The target is the protein component of ribonuclease P from Actinomycetota, part of the enzyme that trims precursor tRNAs. Its site is an arginine-rich surface formed by helices, strands and the adjoining loops.

Target sequence: MIGRLGTRGDFDALRRHGQRARSGPLQLQFLASVSTPRSTRVGYAIGRSVGNAVIRNRTRRRLRSIMTDLSSSESLLPCGDYLIRVQPAASQATFTELKDWTQTMLSDLKARS

The starting design is a 65-residue minibinder: MIKVRITKAEAEALVNALEARYPDAEAYEDEDEDRFWLMLPDGSVFVEYDGETDTAYLWYDEDAQ

Predicted starting complex, target first:
Amino acid sequence: MIGRLGTRGDFDALRRHGQRARSGPLQLQFLASVSTPRSTRVGYAIGRSVGNAVIRNRTRRRLRSIMTDLSSSESLLPCGDYLIRVQPAASQATFTELKDWTQTMLSDLKARS
Amino acid sequence: MIKVRITKAEAEALVNALEARYPDAEAYEDEDEDRFWLMLPDGSVFVEYDGETDTAYLWYDEDAQ
Repeated sequence: MIGRLGTRGDFDALRRHGQRARSGPLQLQFLASVSTPRSTRVGYAIGRSVGNAVIRNRTRRRLRSIMTDLSSSESLLPCGDYLIRVQPAASQATFTELKDWTQTMLSDLKARS
Repeated sequence: MIKVRITKAEAEALVNALEARYPDAEAYEDEDEDRFWLMLPDGSVFVEYDGETDTAYLWYDEDAQ
């Protein structure tokens, strides 16, 4: 079950200590869970440069769906905190493109662990 | 960094004003979870509202006075 990033401290921890990956118009920060019980939380940073509120909400919902699907397996989505940053070009991407970029970033993070 | 308790209405107003002034601000809104936040790219200002607790906060960097 994917939760949400909770506080400013969680965002700061990701910025200071998180691993980073990028693919296409997406960037990802990840900090592995060291707490018990282990958990996974995801935040989405989508600024006004991506589009209006309708476009931003659509992009967020598509990325949330991708992350939720991946969360069925800890080998696909390791437990921890994730922040997905979105650049403007993502608003024009297909769902398949977003999924491929997300999987590429996750693959890169795993290769470095 | 300074943390100030604010109202939901104040948080909404701040998010709107900051988005207008800083187009690169990172924003999140989830109507289903009754939650929103905004962070400037350099991390100097953070605004948040959490409907689960009905609390909102403004965080800002003291050095950015």

Every structure and outcome here is a computed prediction, and none rests on a binding measurement. Each substitution is made in the binder and compared with the baseline, the best design so far.

## Tyr28Asp

What happens when Tyr28, in the second strand, becomes aspartate? The starting design has no reliable placement, so the tyrosine's contacts are unknown. The new design is a far better predicted binder and becomes the baseline. Asp28 rests against target Tyr44 and Ala45, hydrogen-bonds to the backbone of Ile46 and forms a salt bridge with Arg60. This short acid probably anchors the strand.

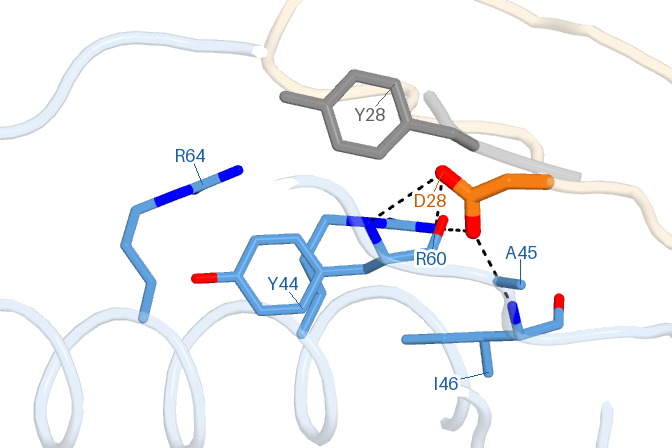
Tyr28Asp, with the old side chain gray, the new one orange, and target Tyr44, Ala45, Ile46, Arg60 and Arg64 blue. Dashes in these pictures mark polar contacts in a single prediction; the description keeps to bonds found in a majority of the models.

## Gly43Gln

How does glutamine fare in place of loop residue Gly43, which grazes target Asp12 and Arg15? The design ranks far lower and can no longer be placed reliably. The loop may need glycine's small size or backbone flexibility.

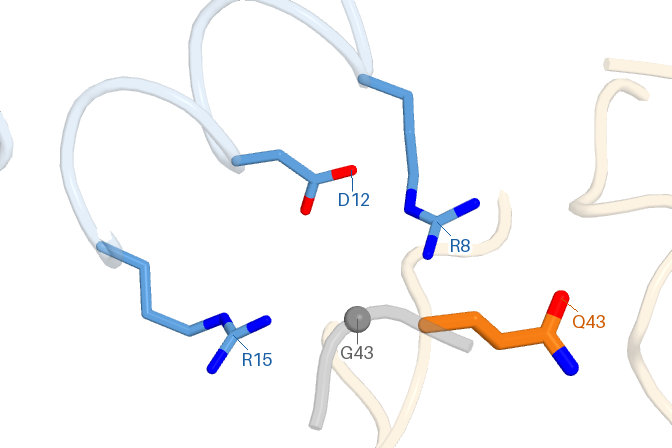
Gly43Gln near target Arg8, Asp12 and Arg15.

## Asp50Thr

What comes of replacing Asp50, a fourth-strand residue salt-bridged to target Arg4, with threonine? The ranking is essentially unchanged, and the baseline stays. Thr50 makes no lasting contact, while other contacts come and go. This salt bridge appears dispensable.

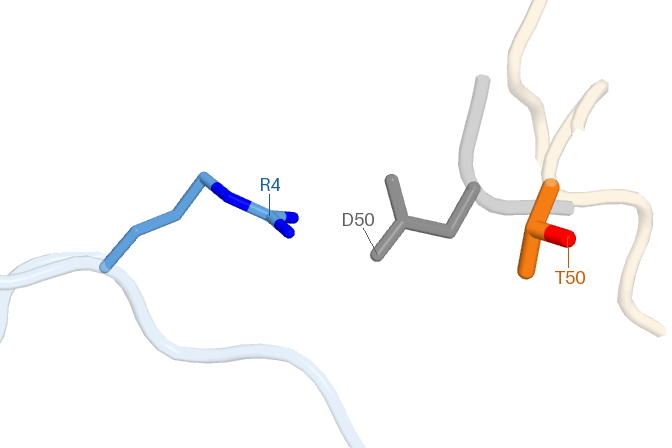
Asp50Thr near target Arg4.

## Glu33Asn

Loop residue Glu33 also pairs with target Arg4, so what does asparagine do here? The design ranks about level with the baseline and is not kept. Asn33 has no steady partner, suggesting that either acid near Arg4 can be spared individually.

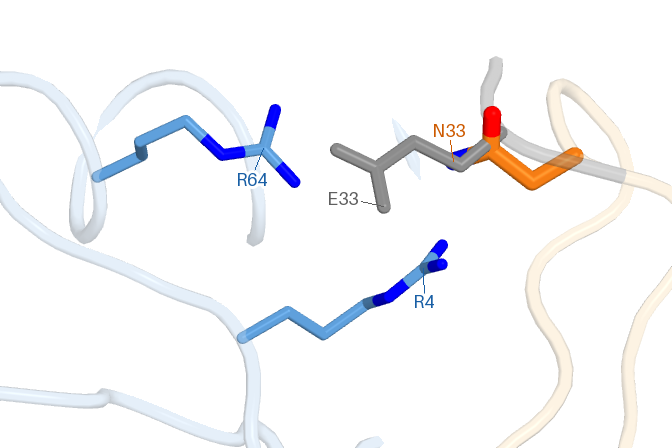
Glu33Asn near target Arg4 and Arg64.

## Phe46Leu

Phe46, in the fourth strand, lies against target Arg8 and Phe11: how does leucine compare? It gives a poorer predicted binder. Leu46 only brushes Arg8, and binder Trp37 also loses contact with target Phe11. The flat ring probably fills this patch better than a smaller, branched chain.

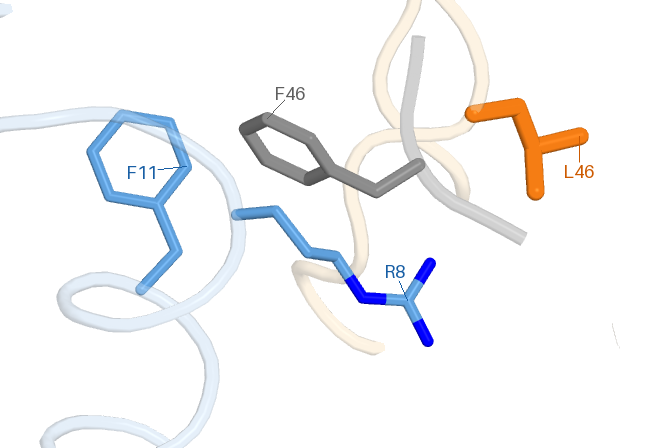
Phe46Leu beside target Arg8 and Phe11.

## Trp59Gly

What follows when Trp59, in the fifth strand and resting on target Arg8, becomes glycine? The design ranks lower. Gly59 keeps no steady contact. Losing an aromatic face against arginine is a likely cause, though glycine may also loosen the strand.

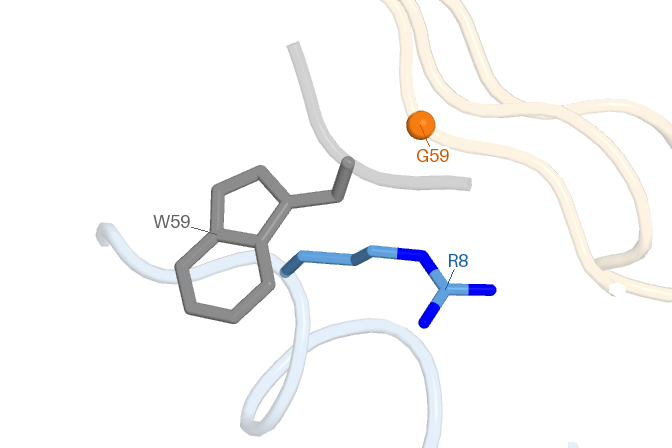
Trp59Gly beside target Arg8.

## Ala27Gly

How does glycine fare at Ala27, whose backbone in the second strand hydrogen-bonds to that of target Ile46? Predicted binding is about the same, and alanine stays. Gly27 keeps the bond, which needs no side chain, probably explaining the tolerance.

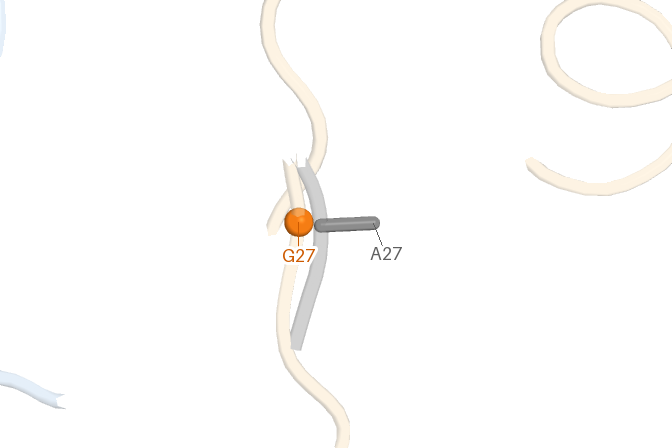
Ala27Gly, with no target residue close enough to be drawn.

## Met1Val

What does valine do in place of Met1, which touches target Arg8 from the start of the chain? The design ranks higher and becomes the baseline. Val1 still touches Arg8. Elsewhere, binder Glu19 gains a hydrogen bond to target Arg48, and binder Asp24 and Glu26 engage target Arg85. A compact side chain may let the binder settle differently, but the local contacts do not explain the gain.

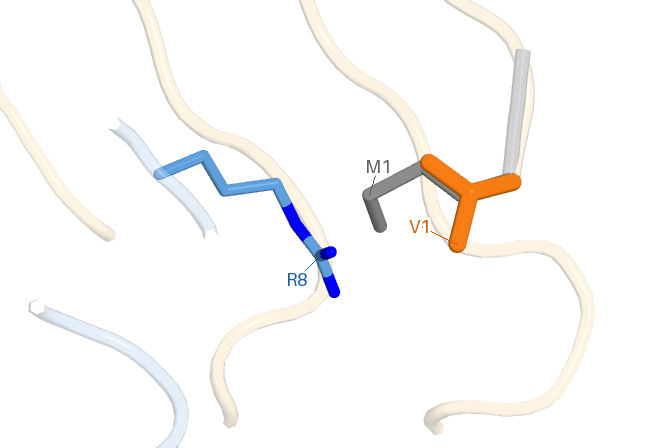
Met1Val beside target Arg8.

## Asp28Tyr with Val1

With Val1 present, what happens if tyrosine replaces Asp28, which contacts target Tyr44, Ala45, Ile46 and Arg60? The result is a far poorer predicted binder, without a dependable placement. A bulky, neutral ring presumably cannot reproduce aspartate's hydrogen bond and charge pairing.

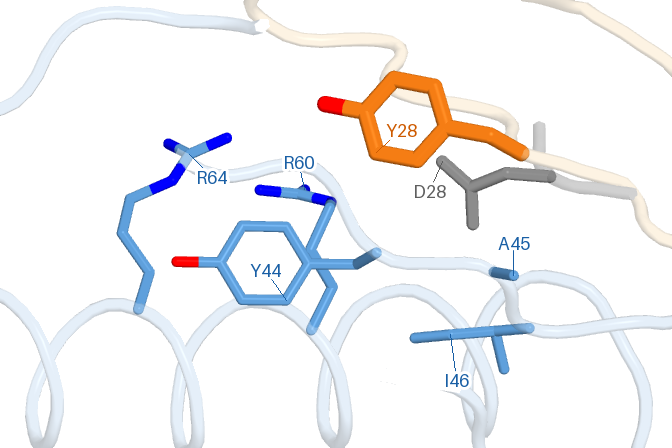
Asp28Tyr near target Tyr44, Ala45, Ile46, Arg60 and Arg64.

## Asp28Glu

How does glutamate, one carbon longer, compare with Asp28 among those same target residues? It ranks far lower. Glu28 touches target Tyr44 and Arg60, but its hydrogen bond goes to the backbone of Tyr44 instead of Ile46, and the salt bridge is gone. Reach seems to matter as well as charge.

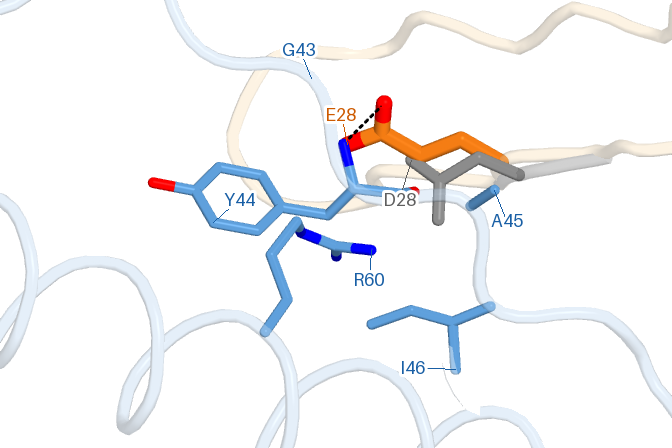
Asp28Glu near target Gly43, Tyr44, Ala45, Ile46 and Arg60.

## Phe46Tyr

What does adding a hydroxyl do to Phe46, the ring against target Arg8 and Phe11? The design is a much poorer predicted binder. Tyr46 keeps both contacts, so they do not explain the drop. The hydroxyl may be crowded or buried without a partner. With the leucine result, this suggests a need for a nonpolar ring of phenylalanine's size.

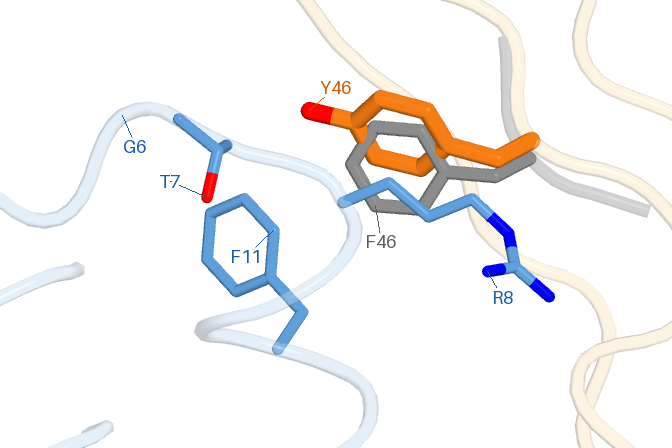
Phe46Tyr near target Gly6, Thr7, Arg8 and Phe11.

## Asp61Phe

Loop residue Asp61 forms a salt bridge with target Arg8, so how does phenylalanine fare? The design ranks far lower. Phe61 lies against Arg8, but the charge pair is lost, as are binder Arg35's hydrogen bonds to the target backbone and binder Trp37's contact with target Leu83. An acid seems to suit this position better than a ring.

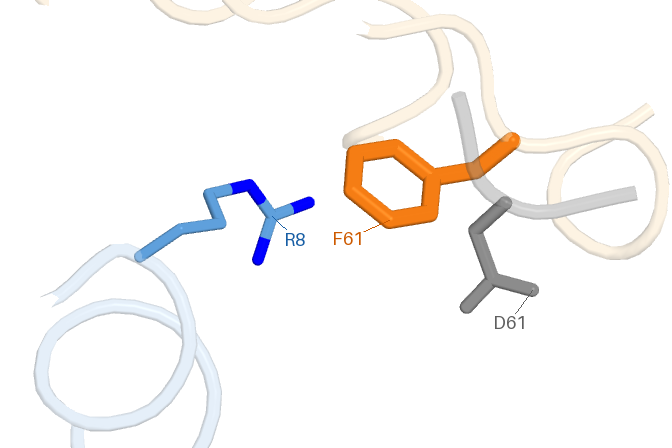
Asp61Phe beside target Arg8.

## Asp42Trp

What happens when tryptophan replaces Asp42, whose loop backbone hydrogen-bonds to target Arg15? This makes a far poorer predicted binder, and its placement becomes uncertain. The bulky ring may distort the loop, and losing a negative charge near arginine may add to the cost.

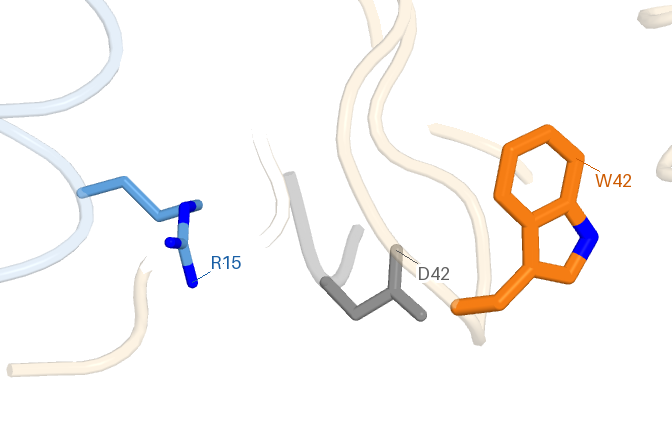
Asp42Trp laid onto the baseline's pose, near target Arg15.

## Val1Tyr

How does tyrosine compare with Val1 against target Arg8? It ranks much lower. Tyr1 still touches Arg8, while binder Asp24 loses its hydrogen bond to target Arg85. The contacts explain little, but valine's lead over both methionine and tyrosine suggests that a compact residue fits best.

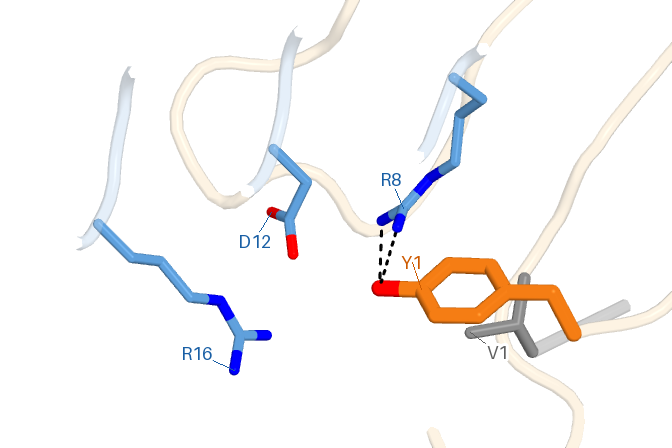
Val1Tyr near target Arg8, Asp12 and Arg16.

## Glu26Leu

Glu26, in the second strand, hydrogen-bonds to target Gln29 and leans on Arg85: what does leucine do there? The design is a better predicted binder and becomes the baseline. Leu26 gives up the hydrogen bond but stays against Arg85. Binder Glu29 gains a backbone hydrogen bond with target Ile46 and binder Glu31 a salt bridge with target Arg56, though binder Asp30 loses one with target Arg64. Leucine may suit the nonpolar stem of Arg85 and help the strands pair.

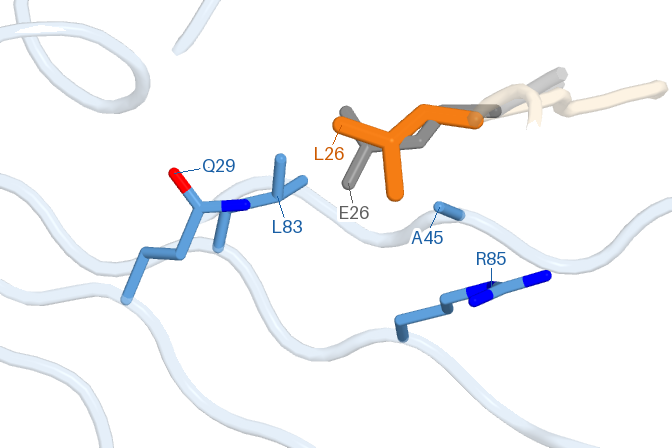
Glu26Leu near target Gln29, Ala45, Leu83 and Arg85.

## Asp28Tyr with Leu26

With Leu26 nearby, how does tyrosine fare in place of Asp28, still in contact with target Tyr44, Ala45, Ile46 and Arg60? The design ranks far lower. Tyr28 touches only Tyr44, and binder Ala27 and Glu29 lose backbone hydrogen bonds to target Gly47 and Ile46, respectively. The ring probably disturbs the strand pairing that aspartate supports.

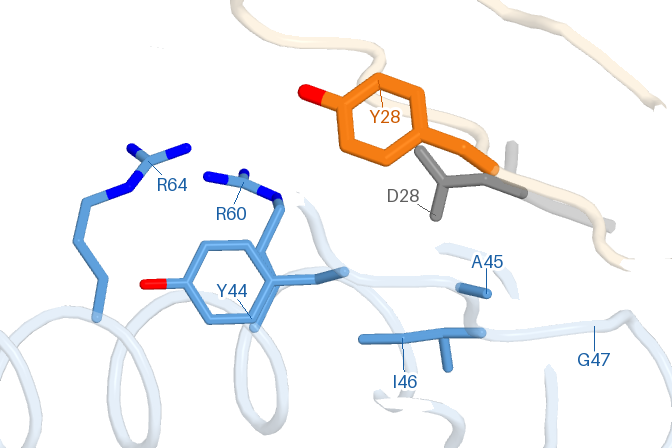
Asp28Tyr near target Tyr44, Ala45, Ile46, Gly47, Arg60 and Arg64.

## What the target wants

The best design overall carries Met1Val, Glu26Leu and Tyr28Asp. It is a far better predicted binder than the start, with a confidently modelled interface.

Its sequence: VIKVRITKAEAEALVNALEARYPDALADEDEDEDRFWLMLPDGSVFVEYDGETDTAYLWYDEDAQ

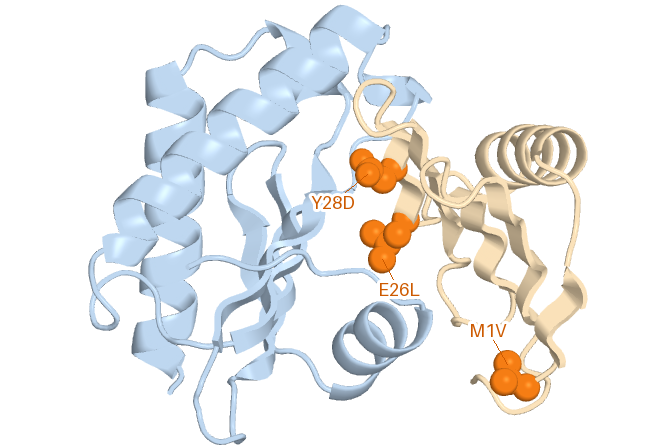
The final complex, with the target pale blue, the binder pale orange and side chains that differ from the start as orange spheres.

The predictions favor a binder strand whose residues 27 and 29 pair through their backbones with target Ile46 and Gly47. Aspartate at binder position 28 anchors it, and neither glutamate nor tyrosine can stand in. Leucine suits position 26. Binder Glu29, Asp30 and Glu31 add salt bridges to the target's arginines, though their separate worth is untested.

Around target Arg8 and Phe11, the predictions favor Phe46 and Trp59 on the binder, with the untested Trp37 and Met39 also covering Phe11. They prefer compact valine at binder position 1 and aspartate at 61, which pairs with target Arg16 in the best design. Either acid facing target Arg4 can be replaced with little predicted change. The changes to avoid are added bulk at binder positions 1, 28, 42, 43 and 61, leucine or tyrosine at 46, and loss of the ring at 59.